Student: The target is putative Ribonuclease 1 from Monocercomonoides exilis, and the sequence shown may be one domain of it.
Target sequence: MFIFLLLSIVKCSEFTELMSNRQTCPKQKGSVGDYKMNVLANFWIGTACLRDKPGSGVGPVRGTNAVTIHGLWPGNNASSWPECCNNSYPFKPAEISGIADLSKNWVSTQGPDNSFYTHEWEKHGTCAMDLFHTERDYFSSVVNLNKRLNIAGIFRAAGIIAGNRTYSKNDVKTALRRGLGHDVLLECAKVNGISMLNAIYTCIDHSPSLNVQECTSDYKSRYEPKCPSSFILPAIPDSCYK
Starting binder, a 75-residue minibinder: MSWWFHEFLLDPNLGKKLMSMSDEEFYALLQYLKKNPYDAEDLVEAQKFFMTEEEVSEFLKKVKEVKAKFDKKQQ

The predicted pose of the binder on its target:
């Protein structure tokens, strides 16, 4: 409450411009392949839409699943991960041309998809070059992993549907554990005082098979404490489609 | 959802990260939060779980100081 009153006079475009002029990776942190596991981070895209309200040409296309990709993040635990492991390999849009379902499953609701992909590749993907030797390998493999886990299909099979219905966190976690074999972590956010599912985090092993594994307690403490016992899963509003 | 801001909030050293920003960066963050009230709400929630009362107090002090510094420049 008080902090919002203090923020009343700032301009959004100045911060975005400042951040867009920064190098994504000013300094390498860690080395390629020097990590213990991965986090697959997903958005509930309806919530992202309601929060970001993307402009023309930005956002999901018709047919986009409710659960989209944020990224696959090499890491050790909630306090330790590599970043920017190969500053000689900038993101090149041409190298991901023609990857089936990429733009449908890996969607930005703020700014162009290619800016989002630049960030995810240069910061995170370059650290996983022991498994994904090129950026094309990284994006293809993460899209395929997302399809294989099929969180949207697990929700559908459990009767969890986008809309205004309130769901229990425990029921959602139970459905996901049943479908994936391990617990996932849920992050929630508020829109106009209403709690909504915002993100889903799945712990993935450090192997070419990218198997789901149990998240350690430090990830649970970091990623999930903002999520209340119940929330809604909003639909993608018509205004969010490109 | 701002994908870059979402990752910013996951940093375990959020309080130190906020205090280590230059005044220009911090003022630009304040401008961003004004235009993105849901991200501002997320920062407030993150502070409740991941920052000490001392760190929150220091953050609020920096808000006042940086606003005073840069709001005068924009007149």
């Amino acid at each position: 409450m008080f902090i919002f009153l203090l923020l009343s006079i700032v301009k959004c475009s100045e911060f975005t411009e400042l951040m867009s002029n920064r190098q994504t990776c000013p300094k390498q942190k860690g080395s390629v392949g020097d990590y213990k596991m991965n986090v697959l981070a997903n958005f509930w895209i309806g919530t992202a839409c309601l929060r970001d309200k993307p402009g023309s040409g930005v956002g999901p296309v018709r047919g986009t699943n409710a659960v989209t990709i944020h990224g696959l993040w090499p890491g050790n635990n909630a306090s330790s991960w590599p970043e920017c492991c190969n500053n000689s390999y900038p993101f090149k849009p041409a190298e991901i041309s023609g990857i089936a379902d990429l733009s449908k499953n890996w969607v930005s609701t703020q700014g162009p998809d290619n800016s989002f992909y630049t960030h995810e590749w240069e910061k995170h993907g370059t650290c996983a070059m022991d498994l994904f030797h090129t950026e094309r390998d990284y994006f293809s493999s993460v899209v395929n992993l997302n399809k294989r886990l099929n969180i949207a299909g697990i929700f559908r099979a459990a009767g969890i549907i986008a809309g205004n219905r309130t769901y229990s966190k425990n029921d959602v976690k139970t459905a996901l554990r049943r479908g994936l074999g391990h617990d996932v972590l849920l992050e929630c956010a508020k829109v106009n005082g209403i709690s909504m599912l915002n993100a889903i985090y799945t712990c993935i092993d450090h192997s070419p098979s990218l198997n789901v594994q149990e998240c350690t307690s430090d990830y649970k403490s970091r990623y999930e404490p903002k999520c209340p016992s119940s929330f809604i899963l909003p639909a993608i509003p018509d205004s969010c489609y490109k | 959802m701002s994908w870059w801001f979402h990752e910013f909030l996951l940093d375990p050293n959020l309080g130190k990260k906020l205090m280590s920003m230059s005044d220009e960066e911090f003022y630009a963050l304040l401008q961003y939060l004004k235009k993105n009230p849901y991200d501002a709400e997320d920062l407030v929630e993150a502070q409740k779980f991941f920052m000490t009362e001392e760190e929150v107090s220091e953050f609020l002090k920096k808000v006042k100081e940086v606003k005073a510094k840069f709001d005068k420049k924009q007149q």

Tutor: Both the structures and the effects on binding are computed, with each effect judged from how a structure prediction model scored the interface; nothing here is measured.

Student: The first mutant has aspartate in place of His6. In the parent, meaning the best design so far, His6 sits in helix 1, packs against the target's Phe43, His70 and Tyr201, and hydrogen-bonds to His70, Glu187 and Tyr201. Does aspartate suit that spot?

Tutor: This mutant is predicted to bind far more weakly, so His6 stays. The model no longer settles on a binding arrangement. A likely reason is charge: aspartate puts a negative group near the target's Glu187.

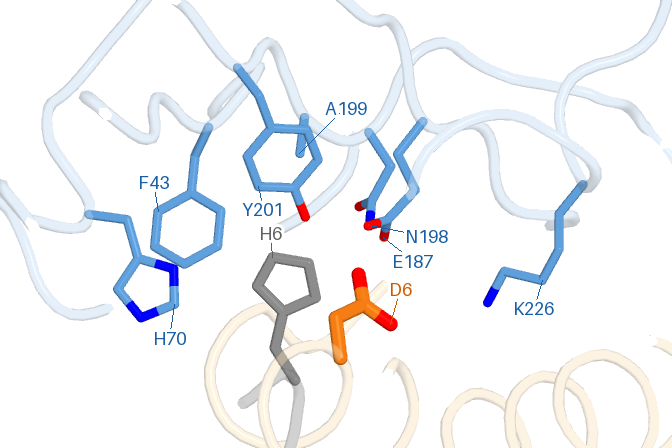
Aspartate in place of His6, laid onto the earlier pose, near the target's Phe43, His70, Glu187 and Tyr201 (old side chain gray, new one orange, target blue). Each close-up shows one of several predicted models, with close polar atoms joined by dashes; the text counts only contacts that most of the models share.

Student: Next come two swaps in helix 3: arginine in place of Glu24, which has no steady target contact, and phenylalanine in place of Tyr27, which just grazes the target's Val10. What happens?

Tutor: Predicted affinity is about the same, and neither swap is kept. Arg24 brushes Val10 and Glu14, while Phe27 touches nothing steadily. Both positions probably lie too far out to matter much.

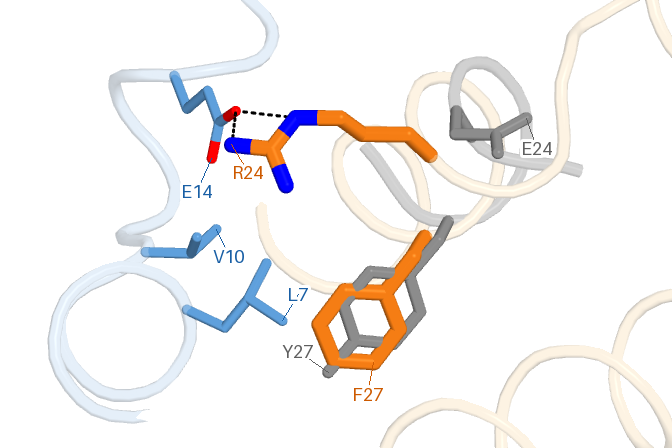
Arginine in place of Glu24 and phenylalanine in place of Tyr27, with the target's Leu7, Val10 and Glu14.

Student: Now histidine in place of Glu7, together with arginine in place of Asp11. Glu7, in helix 1, forms a salt bridge with the target's Lys123, hydrogen-bonds to His70, His119 and His124, and lies near Glu120. Asp11, in the loop that follows, bonds to Arg222 through its backbone.

Tutor: The pair is expected to reduce affinity sharply, and the parent stands. No reliable docked arrangement remains. Losing Glu7's negative charge beside Lys123 may be to blame, but the two swaps came together, so neither can be singled out.

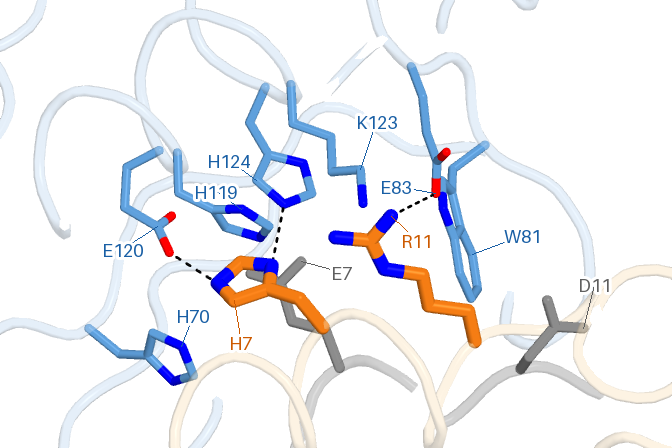
Histidine in place of Glu7 and arginine in place of Asp11, near the target's His70, Glu83, His119, Lys123 and His124.

Student: Then take glutamine in place of Glu7 alone. It is nearly the same size and can still hydrogen-bond, so only the charge really goes.

Tutor: Even so, it is predicted to diminish binding severely, and Glu7 remains. The modelled complex falls apart with this single swap. That points to the negative charge itself, which glutamine cannot offer to Lys123.

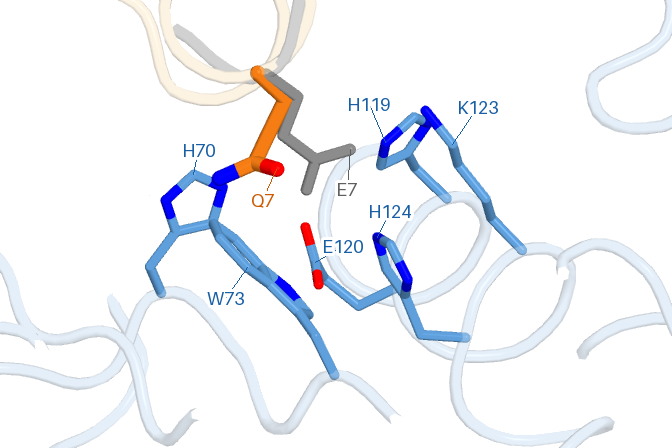
Glutamine in place of Glu7, laid onto the earlier pose, near the target's His70, Trp73, His119, Lys123 and His124.

Student: Back to position 6, with glutamine in place of His6. Can a neutral, polar side chain replace the histidine among Phe43, His70, Glu187 and Tyr201?

Tutor: Yes: this mutant is predicted to bind more tightly, so Gln6 joins the parent. It still packs on Phe43 and His70 and hydrogen-bonds to His70 and Tyr201, but its bond to Glu187 is gone. The contacts don't explain the gain. They do fit the idea that a neutral group is tolerated where aspartate is not.

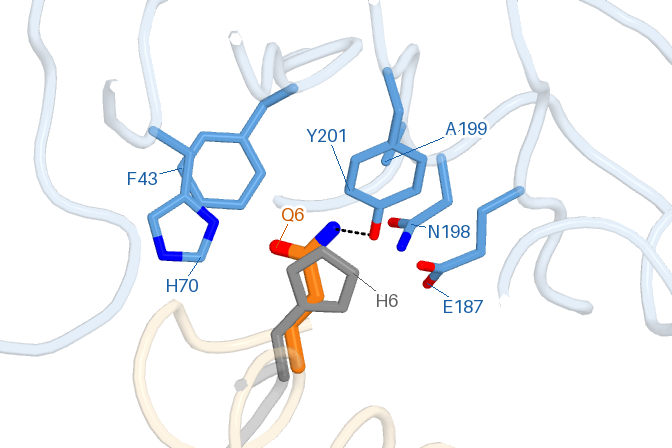
Glutamine in place of His6, near the target's Phe43, His70, Glu187, Asn198 and Tyr201.

Student: What about alanine in place of Glu7, with glutamine in place of Asn36? Glu7 still has its salt bridge to Lys123 and its histidine contacts; Asn36, in a loop, only skims the target's Cys12.

Tutor: Binding is predicted to be much weaker, and both swaps are dropped. The model finds no dependable arrangement. Alanine has neither charge nor polar group to offer Lys123 and the histidines, which is the likelier cause, though Gln36 was not tested separately.

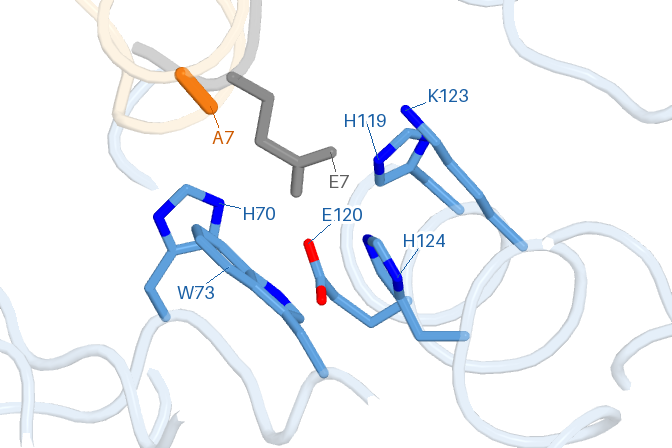
Alanine in place of Glu7, laid onto the earlier pose, near the target's His70, Trp73, His119, Lys123 and His124.

Student: The next mutant has glutamate in place of Ala28, which packs on the target's Phe15 from helix 3, and tyrosine in place of Asp39, which forms a salt bridge with Arg51 from helix 4.

Tutor: Together they are predicted to boost binding, and both are carried forward. Glu28 packs on Phe15 and Met19 and gains a salt bridge with Arg22. Tyr39 gives up Arg51 but packs on Asp52 and hydrogen-bonds to it. The new charge pairing with Arg22 may help, but the whole pose also shifts, so the credit can't be divided.

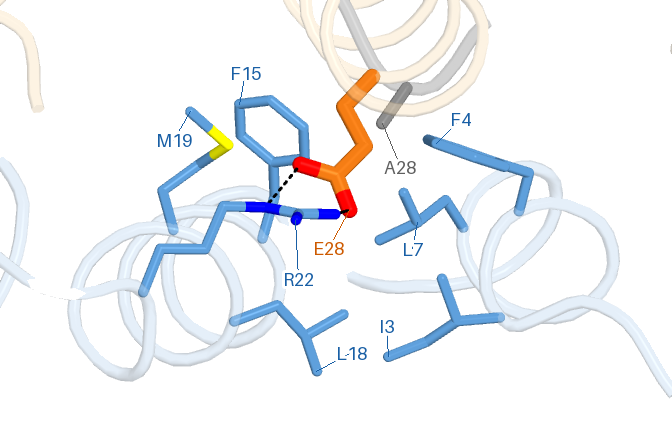
Glutamate in place of Ala28, near the target's Phe15, Leu18, Met19 and Arg22.

Student: With that parent, try glutamine in place of Glu7 and leucine in place of Phe49. Glu7 keeps its salt bridge to Lys123, and Phe49, in helix 4, packs on the target's Pro225 and Lys226.

Tutor: The double mutant is expected to bind far more weakly, and the parent is unchanged. Again the predicted complex is lost. Glutamine had the same effect alone in an earlier parent, so the missing charge is the probable cause; what Leu49 adds is unknown.

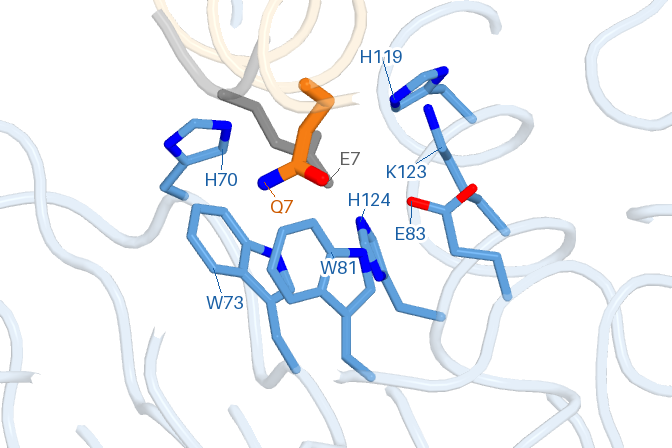
Glutamine in place of Glu7, near the target's His70, Trp73, His119, Lys123 and His124.

Student: Now asparagine in place of Trp3 and threonine in place of Asn36. Trp3, in helix 1, packs on the target's Phe43, His70, Ser115, Phe116 and His119 and hydrogen-bonds to Ser108. Asn36 now hydrogen-bonds to Gln110.

Tutor: Affinity is predicted to drop steeply, so both original residues stay. No trustworthy pose survives. Asparagine is small and not aromatic, so it probably can't fill the space the tryptophan occupies, but Thr36 may share the blame.

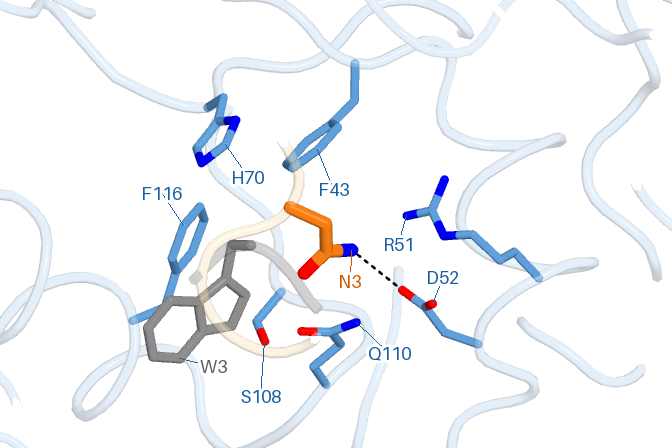
Asparagine in place of Trp3, near the target's Phe43, His70, Ser108, Gln110 and Phe116.

Student: Here glutamate in place of Asp11 comes with leucine in place of Ala46. Asp11 packs on the target's Trp81 and bonds to Arg222 through its backbone; Ala46, in helix 4, hardly reaches Lys226.

Tutor: This mutant is predicted to bind more tightly, and both swaps enter the parent. Glu11 keeps the backbone bond but loses Trp81 and sits near the like-charged Glu83. Leu46 now packs on Lys226, so its extra bulk may be what helps, though the swaps weren't separated.

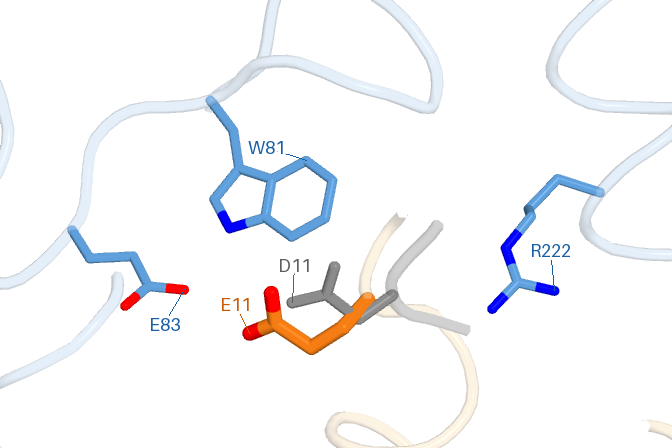
Glutamate in place of Asp11, near the target's Trp81, Glu83 and Arg222.

Student: Helix 3 again: threonine in place of Glu28, which packs on Leu18 and pairs with Arg22, and arginine in place of Lys35, which lightly touches Cys12 and Thr16.

Tutor: Little change is predicted, and the parent keeps Glu28 and Lys35. Thr28 merely grazes Phe15 and Met19, and Arg35 has no steady contact. The salt bridge to Arg22 may therefore be worth little here, unless Arg35 hides its loss.

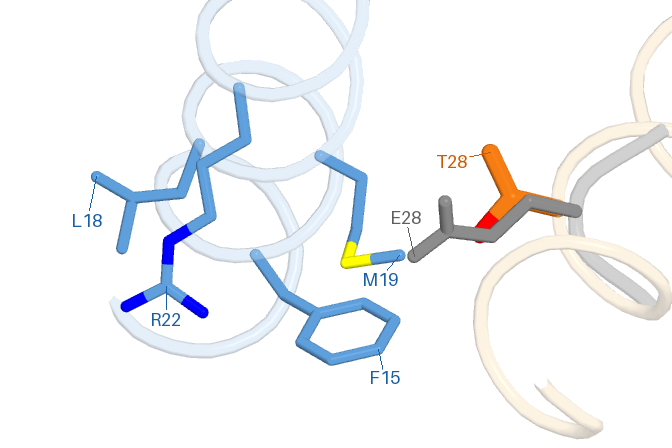
Threonine in place of Glu28, near the target's Phe15, Leu18, Met19 and Arg22.

Student: In helix 5, leucine in place of Lys67, which packs on the target's Ile9, and glutamate in place of Gln74, which only brushes Glu14?

Tutor: Predicted binding stays roughly level, and neither swap is adopted. Leu67 skims Val10 and Glu74 skims Lys11. Contacts this light probably carry little weight.

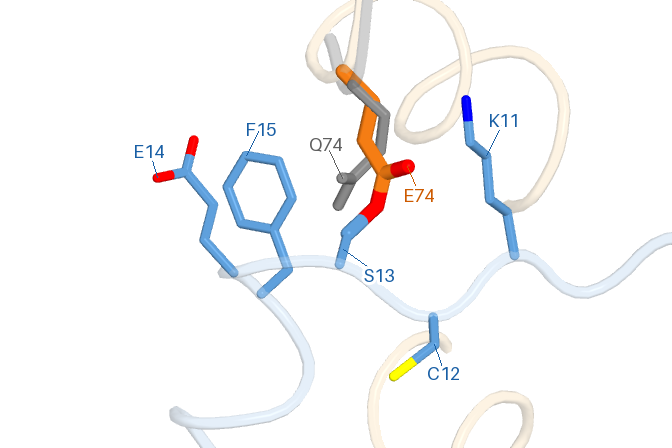
Glutamate in place of Gln74, near the target's Lys11, Cys12, Glu14 and Phe15.

Student: Next, asparagine in place of both Asp42 and Gln47 in helix 4. Asp42 forms salt bridges with the target's Arg51 and Lys226, though Glu187 is close by; Gln47 packs on Phe2.

Tutor: The pair is predicted to weaken binding greatly, and the parent holds. The model loses the docked complex. Asn42 lacks the charge that paired with Arg51 and Lys226, a plausible cause, but Asn47 changed too.

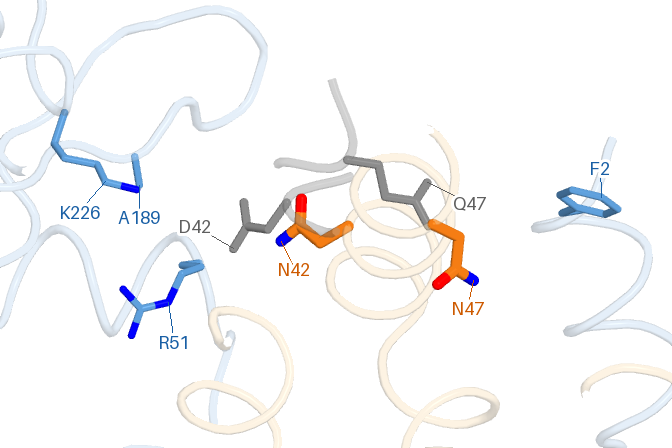
Asparagine in place of Asp42 and of Gln47, near the target's Phe2, Arg51, Ala189 and Lys226.

Student: Alanine in place of Glu28 is now joined by aspartate in place of Tyr38. Tyr38, in helix 4, packs on the target's Arg51 and Val191 and hydrogen-bonds to Asn192.

Tutor: A large loss of affinity is expected, so neither is kept. Here a pose does survive, but shifted. Ala28 packs on Phe15 without the Arg22 salt bridge; Asp38 still reaches Val191 and the backbone of Asn192 but no longer packs on Arg51. Since Thr28 cost little, the loss of tyrosine's aromatic bulk is the stronger suspect, not a proven one.

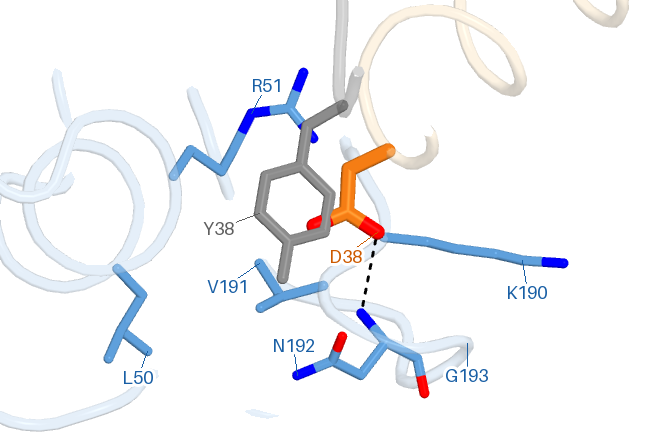
Aspartate in place of Tyr38, near the target's Arg51, Lys190, Val191 and Asn192.

Student: Glutamine in place of Glu7 returns, this time with alanine in place of Glu45, which packs on the target's Lys226 from helix 4.

Tutor: It is predicted to bind far more weakly, and the parent is untouched. Once more there is no firm arrangement. The lost charge at position 7 could account for it; Ala45's share can't be told.

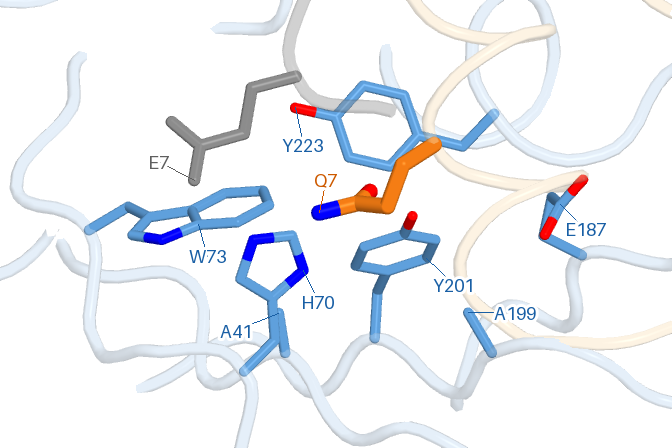
Glutamine in place of Glu7, laid onto the earlier pose, near the target's His70, Trp73, Glu187 and Tyr201.

Student: What of lysine in place of both Leu10 and Gln31? Leu10, in helix 1, packs on the target's Trp73, Tyr201 and Tyr223; Gln31, in helix 3, packs on Phe15.

Tutor: Predicted affinity barely moves, and the parent keeps both residues. Lys10 still packs on Tyr201 and Tyr223 and gains a salt bridge with Glu187, which may offset the lost Trp73 contact. Lys31 only grazes Glu14.

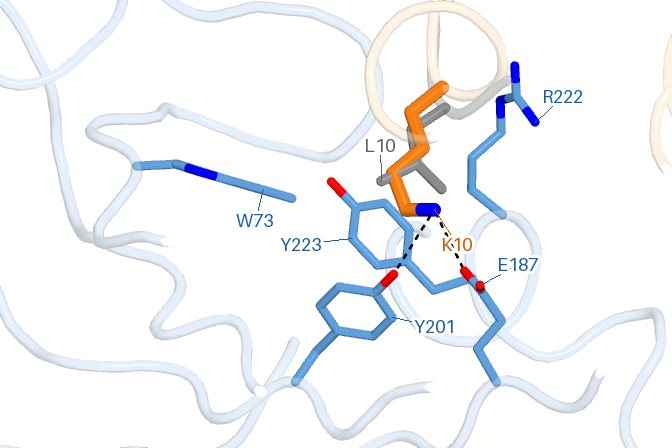
Lysine in place of Leu10, near the target's Trp73, Glu187, Tyr201 and Tyr223.

Student: And threonine in place of Pro12, a loop residue packed on the target's Ser79 and Trp81, with methionine in place of Leu29, which has no steady contact?

Tutor: The mutant is predicted to bind much more weakly, and both swaps are rejected. The docked arrangement is no longer dependable. Pro12 had more contact to lose, so it is the likelier culprit, but the swaps were not separated.

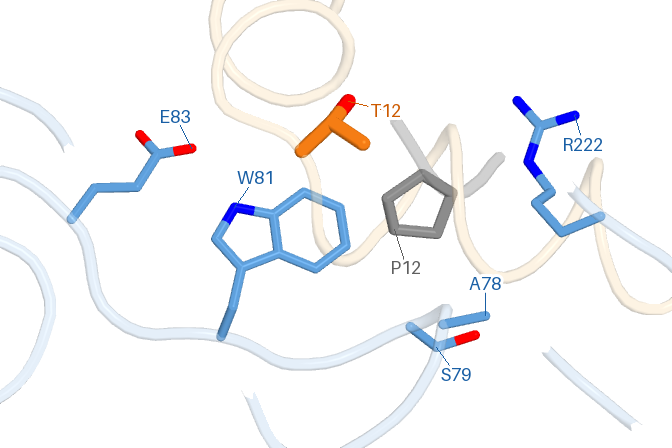
Threonine in place of Pro12, laid onto the earlier pose, near the target's Ser79, Trp81, Glu83 and Arg222.

Student: So which design ends up best?

Tutor: The parent carrying Gln6, Glu11, Glu28, Tyr39 and Leu46, which is predicted to bind far more tightly than the start.
Final binder: MSWWFQEFLLEPNLGKKLMSMSDEEFYELLQYLKKNPYYAEDLVELQKFFMTEEEVSEFLKKVKEVKAKFDKKQQ

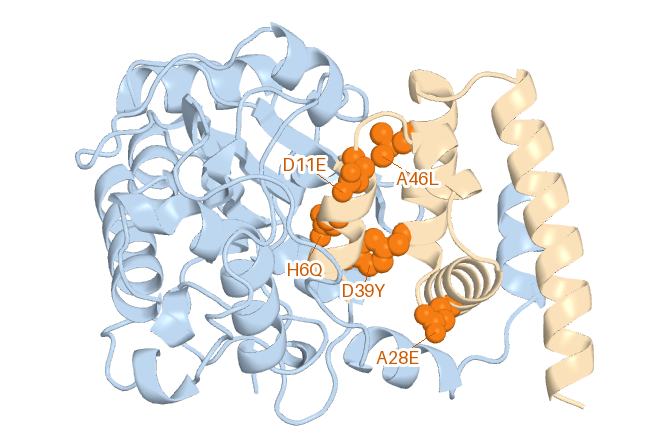
The whole final complex, target pale blue and binder pale orange, with side chains that differ from the start as orange spheres.

Student: What does this target want from a binder?

Tutor: Above all, the predictions favor a glutamate at position 7, facing Lys123 and the histidines at 70, 119 and 124. Every replacement tried there fails, including glutamine alone. Position 6 favors a neutral polar side chain: glutamine beats histidine, and aspartate near Glu187 should be avoided.

Other advice is less certain, because swaps came in pairs. Keep a large aromatic at position 3 for the pocket around Phe43, His70 and Phe116, and a tyrosine at 38 against Arg51 and Val191. Keep an acid at 42 for Arg51 and Lys226, and proline at 12 beside Trp81. Tyr39 near Asp52 and Leu46 against Lys226 both arrived in improved pairs. Position 10 seems to accept either a greasy leucine or a lysine that can pair with Glu187. Position 28 and the lightly touching sites at 24, 27, 67 and 74 look forgiving, so they are safer places to vary than the helix 1 core.